Target, thiamine biosynthesis protein ThiS from Eubacteriales: MIKVNGEIINGYEGKTLNEFLCNEGYEITRIAVELNGAIARKKDYQSIILKENDTLEVVTFVGGG

Starting antibody Fv, numbered sequentially along each chain: VH: EVQLVQSGAEVKKPGSSVKVSCKASGYSFLMAAIHWVRQAPGQGLEWIGEIIVVDDATKYNQKFKDRATLTVDKSTSTAYMELSSLRSEDTAVYYCARHYDPGKKKALDVWGQGTLVTVSS VL: DIQMTQSPSSVSASVGDRVTITCKASQSIGDDFAWYQQKPGKSPKLLIYKGGNLESGVPSRFSDSGSGTDFTLTISSLQPEDFATYFCQQAVELPFTFGGGTKVEIK

Modelled complex:
Amino acid sequence: MIKVNGEIINGYEGKTLNEFLCNEGYEITRIAVELNGAIARKKDYQSIILKENDTLEVVTFVGGG
Amino acid sequence: EVQLVQSGAEVKKPGSSVKVSCKASGYSFLMAAIHWVRQAPGQGLEWIGEIIVVDDATKYNQKFKDRATLTVDKSTSTAYMELSSLRSEDTAVYYCARHYDPGKKKALDVWGQGTLVTVSS
Amino acid sequence: DIQMTQSPSSVSASVGDRVTITCKASQSIGDDFAWYQQKPGKSPKLLIYKGGNLESGVPSRFSDSGSGTDFTLTISSLQPEDFATYFCQQAVELPFTFGGGTKVEIK
Repeated sequence: MIKVNGEIINGYEGKTLNEFLCNEGYEITRIAVELNGAIARKKDYQSIILKENDTLEVVTFVGGG
Repeated sequence: EVQLVQSGAEVKKPGSSVKVSCKASGYSFLMAAIHWVRQAPGQGLEWIGEIIVVDDATKYNQKFKDRATLTVDKSTSTAYMELSSLRSEDTAVYYCARHYDPGKKKALDVWGQGTLVTVSS
Repeated sequence: DIQMTQSPSSVSASVGDRVTITCKASQSIGDDFAWYQQKPGKSPKLLIYKGGNLESGVPSRFSDSGSGTDFTLTISSLQPEDFATYFCQQAVELPFTFGGGTKVEIK
């Protein structure tokens, strides 16, 4: 499981960050993401693999949704 | 503590430009957007634009799109608003304000102290 | 752009009074609105966001209500520190737009 904005989310271990963001309905052009305290750049979303106990912070800006 | 500290008051002539700085501290600067809002004397609040810091992505109020430029310096955690072709109607207090909240808090939760820009002959 | 029409423009009140401020959006904004307090010479301060959520440190005498287009900020028992100007804001789309403000003054 992973923690996203303080909430437990299941089913994404082994998936890319991009898969998670898209499946959960985030607008990629209107967000900022921190993974385990480090900024995840949009260019890296498709290459970052989510792991058990990963912590994500996703900030959503108006117009991204 | 979270702070936005703005540059000092400016007196400008019509036709010139002004660049206001907004130094952020106490939070993850790259995770936030900085908005700029102005308030003419005795008037309400008018939104100028937004910059999403991580991407340098900007959106502008159509009223200002040809004159306003929002930038950031990520190394100093400082946002800038430049307004060109100044007119007397641009006399206002200019604020920077932060949008930063994981989740769905659609609000400007921290504001700078404001920068008075006076445009006069 | 969404227009926010705020009323009244001013209200004279005494400490202990119940004060109500209204805001009307030109189209439905759901609960995507915020309320700000501004004291003279100071920047705005967030009071309420996304309908019904008090910002940390804001007293419980502040509340809001409304849905769709009509929104109300209520101060249940006015305190000396509450004399200020209040603004509503829609946060559903850019450009953000604000109500014209309501000045709450000592009677």

All structures and binding outcomes here are computed predictions, not assay measurements.

## Variant 1

Q: Heavy-chain Met31 lies against target Ala32, Val33, Glu34, Ile39, Glu57 and Val59, and heavy-chain His99 against target Phe61. What do M31I and H99V do together?

A: They are predicted to weaken binding greatly. No reliable pose emerges, so contacts cannot explain the loss or assign it to either edit.

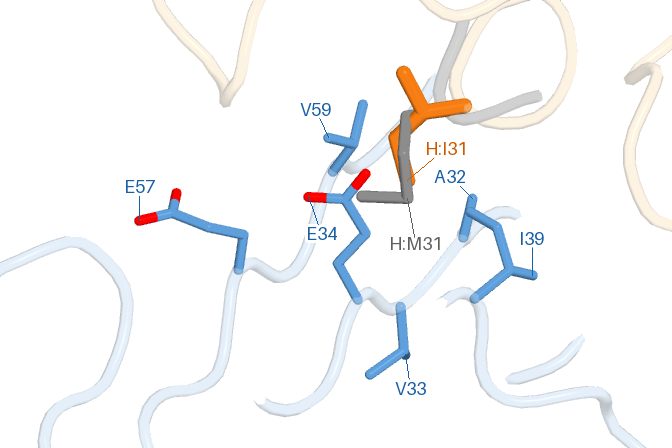
Heavy-chain M31I near target Ala32, Ile39 and Val59, with the old side chain gray, the new orange and target residues blue. Throughout, dashed lines are the polar contacts of just the one model drawn; a bond that most other predictions lack is treated as absent in the text.

## Variant 2

Q: What if heavy-chain His99, beside target Phe61, is edited alone, as H99F?

A: The modelled interaction gets stronger, making this the running best. Phe99 touches target Val62 as well as Phe61, and heavy-chain Pro102 reaches target Val59, though some packing elsewhere is lost. A nonpolar ring probably suits this hydrophobic patch better than histidine does.

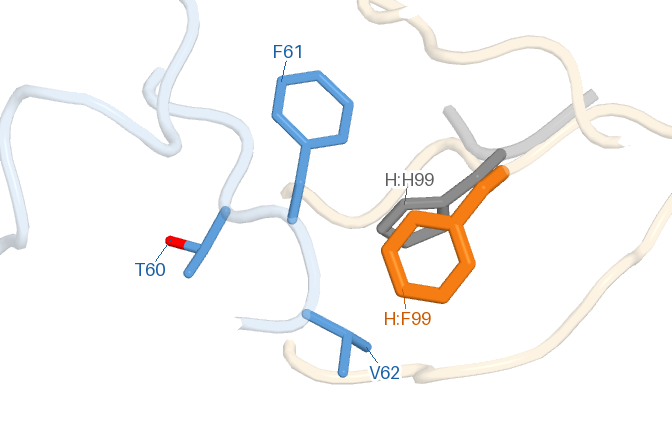
Heavy-chain H99F near target Thr60, Phe61 and Val62.

## Variant 3

Q: Heavy-chain Ala32 grazes target Phe61, while heavy-chain Ile52 rests against target Arg30 and Phe61. How do A32M and I52Y fare?

A: Predicted binding becomes much weaker, and the variant cannot be placed reliably on the target. Both edits add bulk, so crowding near Phe61 is a possible cause.

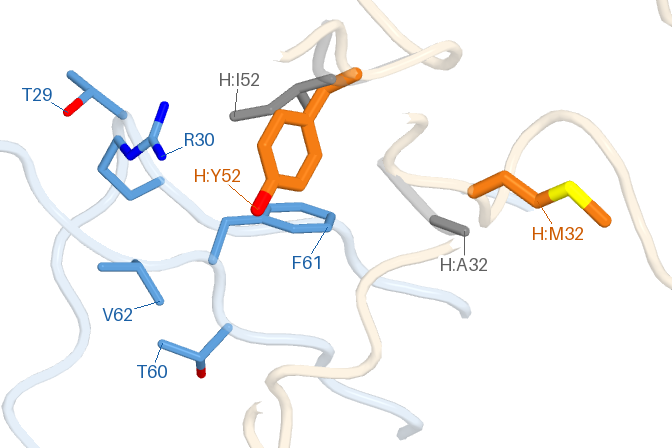
Heavy-chain I52Y and A32M, laid onto the earlier design's pose, near target Arg30 and Phe61.

## Variant 4

Q: Light-chain Glu93 brushes target Val62 and Gly63. What follows from E93S?

A: Predicted binding is essentially unchanged, and the running best stays. Ser93 only skims Val62, suggesting that this position contributes little.

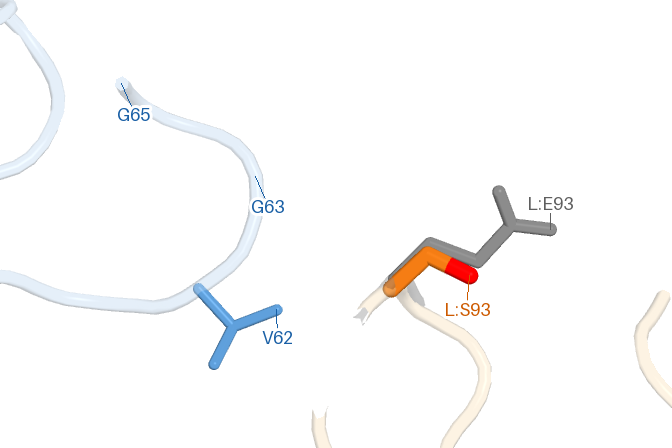
Light-chain E93S near target Val62, Gly63 and Gly65.

## Variant 5

Q: Heavy-chain Met31 covers the target patch around Ala32, Ile39 and Val59, and light-chain Glu93 grazes target Val62 and Gly63. What do M31L and E93T do?

A: The modelled interaction stays about level, and neither edit is kept. Leu31 touches the same residues as methionine, so it seems a workable hydrophobic substitute. Thr93 makes only glancing contact with the target's tail.

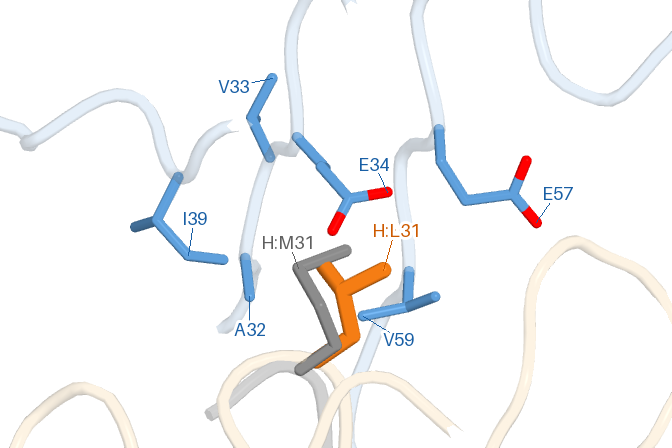
Heavy-chain M31L near target Ala32, Ile39 and Val59.

## Variant 6

Q: Heavy-chain Tyr100 hydrogen-bonds to target Glu57 and leans on target Val59. What is the effect of Y100K?

A: It is predicted to weaken binding. Although lysine could in principle pair with Glu57, it makes no lasting target contact, and heavy-chain Pro102 also loses Val59. The rigid tyrosine ring likely provides a fit that flexible lysine cannot.

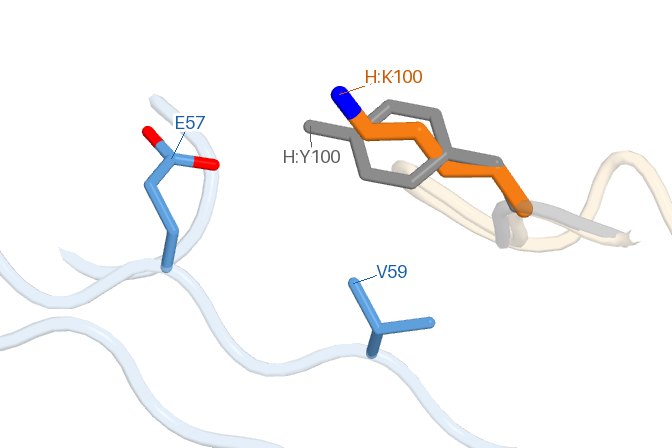
Heavy-chain Y100K near target Glu57 and Val59.

## Variant 7

Q: In the heavy chain, Ala57 has no stable target contact, Phe99 touches target Phe61 and Val62, and Pro102 touches target Glu57 and Val59 while its backbone bonds to target Asn5. What do A57D, F99Y and P102D do?

A: Together they strengthen predicted binding and join the running best. Asp57 forms a salt bridge with target Arg30, Tyr99 keeps the ring's contacts, and heavy-chain Asp101 gains a hydrogen bond to target Thr60. Asp102 retains the Asn5 bond but loses proline's packing and brings a like charge near Glu57. The new bridge may outweigh that cost, though no edit is isolated.

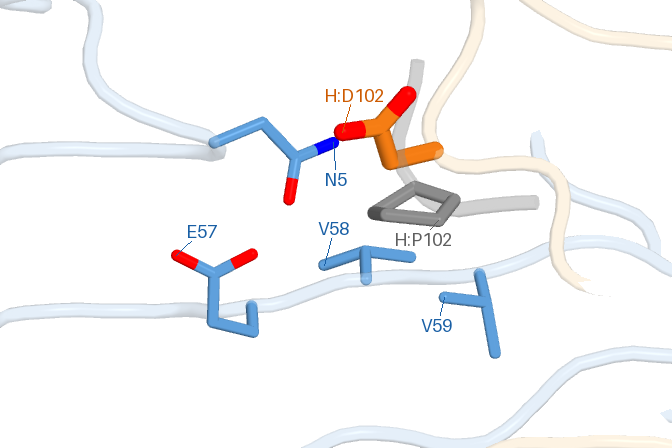
Heavy-chain P102D near target Asn5, Glu57 and Val59.

## Variant 8

Q: Heavy-chain Met31 spans the target patch that includes Val33 and Ile39, and heavy-chain Ala32 skims target Phe61. What happens with M31I and A32S?

A: The modelled interaction gets far weaker. Ile31 misses Val33 and Ile39, while Ser32 still skims Phe61. Both variants carrying M31I fare badly, suggesting that branching near the backbone fits poorly here, although neither tests it alone.

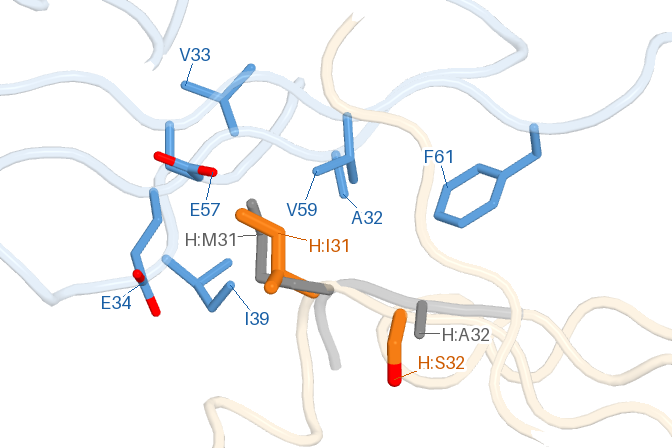
Heavy-chain M31I and A32S near target Val33, Ile39 and Phe61.

## Variant 9

Q: Heavy-chain Glu50 forms a salt bridge with target Arg30, and heavy-chain Ile52 contacts target Arg30 and Phe61. What results from E50D and I52V?

A: The pair is predicted to strengthen binding and is carried forward. Both shorter residues keep their partners, the backbone of heavy-chain Asp57 gains a hydrogen bond to Arg30, and heavy-chain Lys59 no longer holds its charge close to that arginine. Smaller side chains may let Arg30 settle in better.

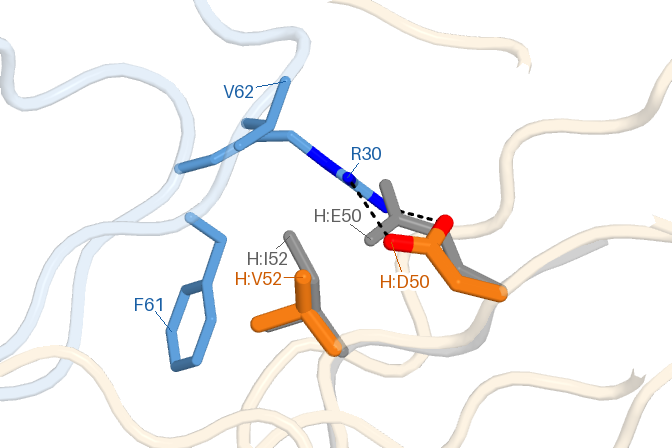
Heavy-chain I52V and E50D near target Arg30 and Phe61.

## Variant 10

Q: Light-chain Ala91, Val92 and Glu93 each lightly touch target Val62. What do A91V, V92T and E93S change?

A: Predicted binding hardly moves, so the running best stands. All three new residues still only brush Val62, probably too distantly to matter.

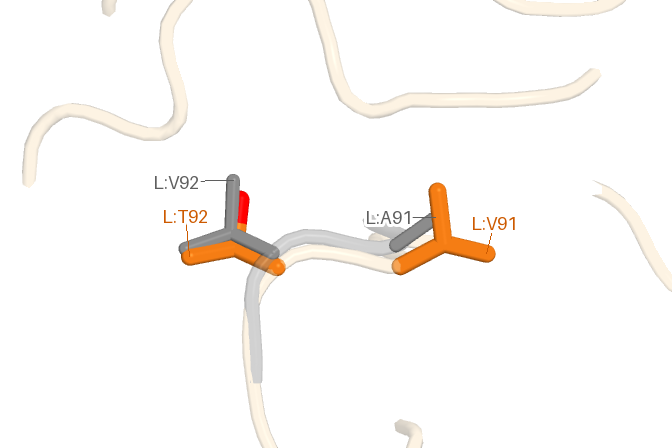
Light-chain A91V and V92T, with no target residue close enough to draw.

## Variant 11

Q: Heavy-chain Asp50 pairs with target Arg30. How does D50I fare?

A: It is predicted to weaken binding sharply. Ile50 finds no steady partner, and heavy-chain Asp57 and Lys59 lose their Arg30 contacts too. The acid at position 50 appears to hold the arginine in place for its neighbours.

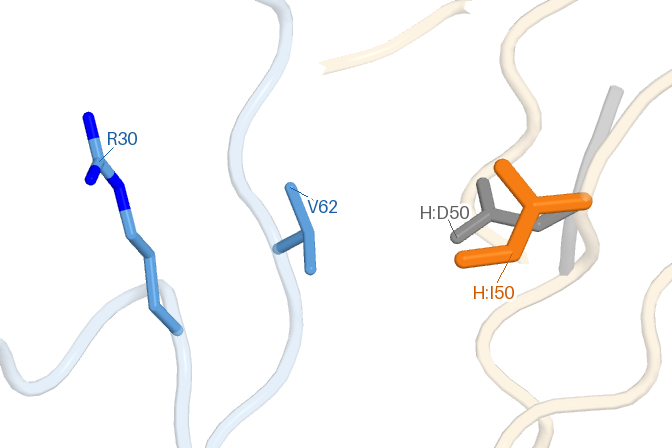
Heavy-chain D50I near target Arg30 and Val62.

## Variant 12

Q: Light-chain Val92 and Glu93 graze target Val62. What do V92T and E93S do without A91V?

A: The modelled interaction is about the same, and the edits are dropped. Contact with Val62 remains faint, again suggesting that these positions are peripheral.

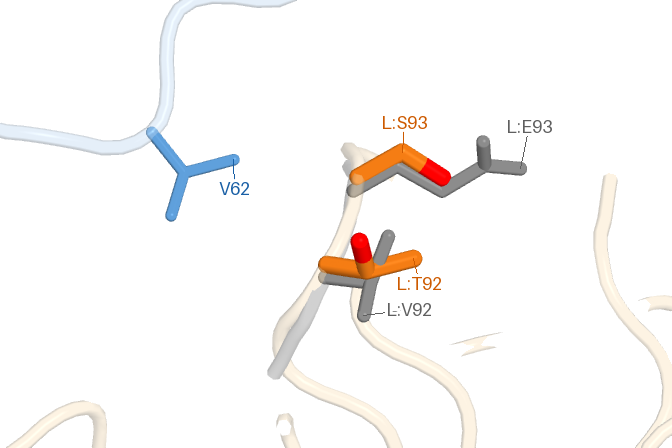
Light-chain V92T and E93S near target Val62.

## Variant 13

Q: Heavy-chain Val52 sits against target Arg30 and Phe61, and light-chain Phe96 against target Val62. What follows from V52I and F96W?

A: Predicted binding falls steeply. Both residues keep their partners, while heavy-chain Ser28 loses its hydrogen bond to target Glu34. Earlier designs accommodate Ile52, so the bulky tryptophan is a suspect, but the local contacts do not explain the result.

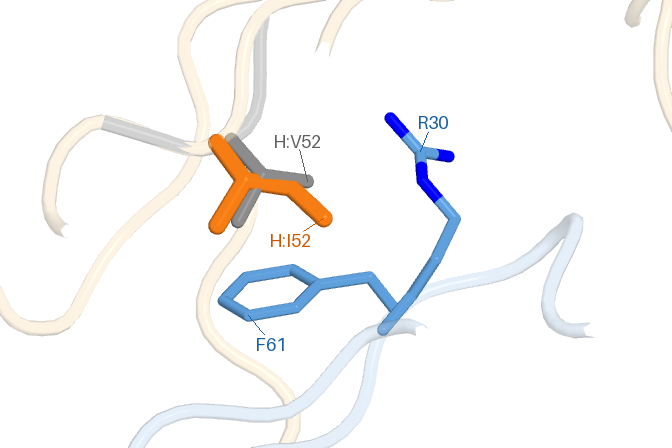
Heavy-chain V52I near target Arg30 and Phe61.

## Variant 14

Q: Heavy-chain Asp50 forms a salt bridge with target Arg30, and heavy-chain Lys59 lies against the same arginine. What do D50K and K59Y do?

A: The modelled interaction gets much weaker. The pose shifts, Lys50 bonds to the backbone of target Gly65, and Tyr59 has no stable contact. Heavy-chain Asp55 loses its bridge to target Lys42, and heavy-chain Tyr99 leaves target Phe61. Repulsion between Lys50 and Arg30 plausibly drives the shift.

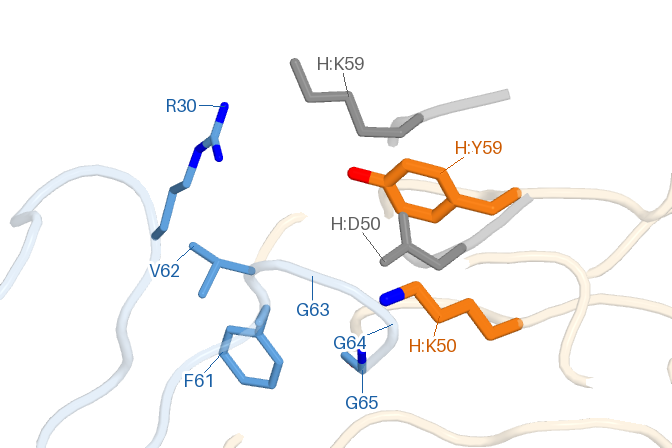
Heavy-chain D50K and K59Y near target Arg30, Phe61 and Gly65.

## Variant 15

Q: Heavy-chain Val52 touches target Arg30 and Phe61, and light-chain Leu94 covers target Val62 and Gly63. How do V52M and L94Y fare?

A: They are predicted to weaken binding greatly. Met52 keeps the same partners, while Tyr94 still touches Val62 and bonds to its backbone but loses Gly63. Added bulk at either site may be responsible, though the contacts leave this unclear.

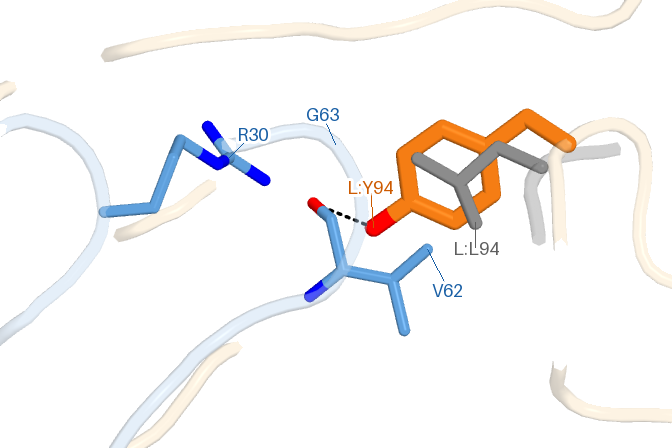
Light-chain L94Y near target Arg30, Val62 and Gly63.

## Variant 16

Q: Heavy-chain Tyr99 rests on target Phe61 and Val62, while light-chain Phe33 has no lasting target contact. What happens with Y99F and F33L?

A: The modelled interaction gets stronger, and both edits enter the running best. Phe99 keeps the same partners and Leu33 stays off the target, so contacts do not explain the gain. The patch may prefer a ring without a hydroxyl, or Leu33 may adjust the antibody's internal packing.

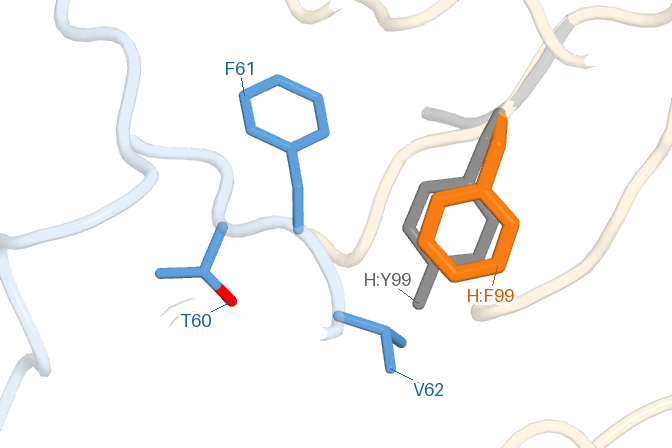
Heavy-chain Y99F near target Thr60, Phe61 and Val62.

## What the predictions favor

Variant 16 is the overall best, with predicted binding far stronger than the start. It carries heavy-chain E50D, I52V, A57D, H99F and P102D, plus light-chain F33L.

Final sequence: VH: EVQLVQSGAEVKKPGSSVKVSCKASGYSFLMAAIHWVRQAPGQGLEWIGDIVVVDDDTKYNQKFKDRATLTVDKSTSTAYMELSSLRSEDTAVYYCARFYDDGKKKALDVWGQGTLVTVSS VL: DIQMTQSPSSVSASVGDRVTITCKASQSIGDDLAWYQQKPGKSPKLLIYKGGNLESGVPSRFSDSGSGTDFTLTISSLQPEDFATYFCQQAVELPFTFGGGTKVEIK

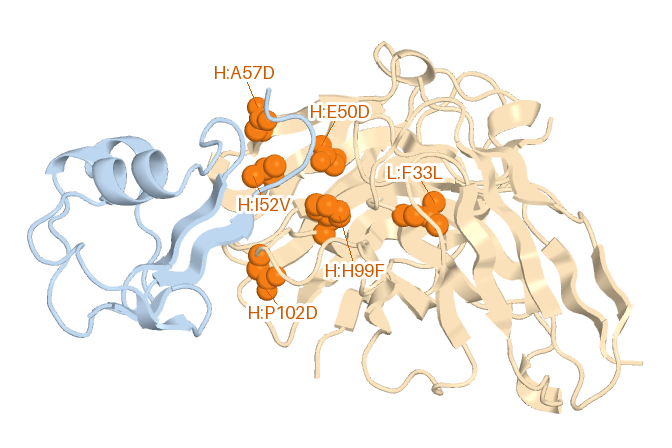
The final complex, with the target pale blue, the binder pale orange and side chains that differ from the start as orange spheres.

Around target Arg30, the predictions favor aspartates at heavy-chain positions 50 and 57 and a compact valine at 52, with heavy-chain Asp55 pairing with target Lys42. Target Phe61 and Val62 suit hydrophobic partners: heavy-chain Phe99 and light-chain Leu94 and Phe96. The target strands around Val33 and Val59 suit methionine or leucine at heavy-chain 31 and tyrosine at heavy-chain 100. Light-chain positions 91 to 93 appear to offer little.

The predictions argue against removing or reversing the charge at heavy-chain 50, or replacing heavy-chain Tyr100 with lysine. Less certainly, because these edits come in pairs, they disfavor isoleucine at heavy-chain 31 and extra bulk at heavy-chain 52 or light-chain 94 and 96.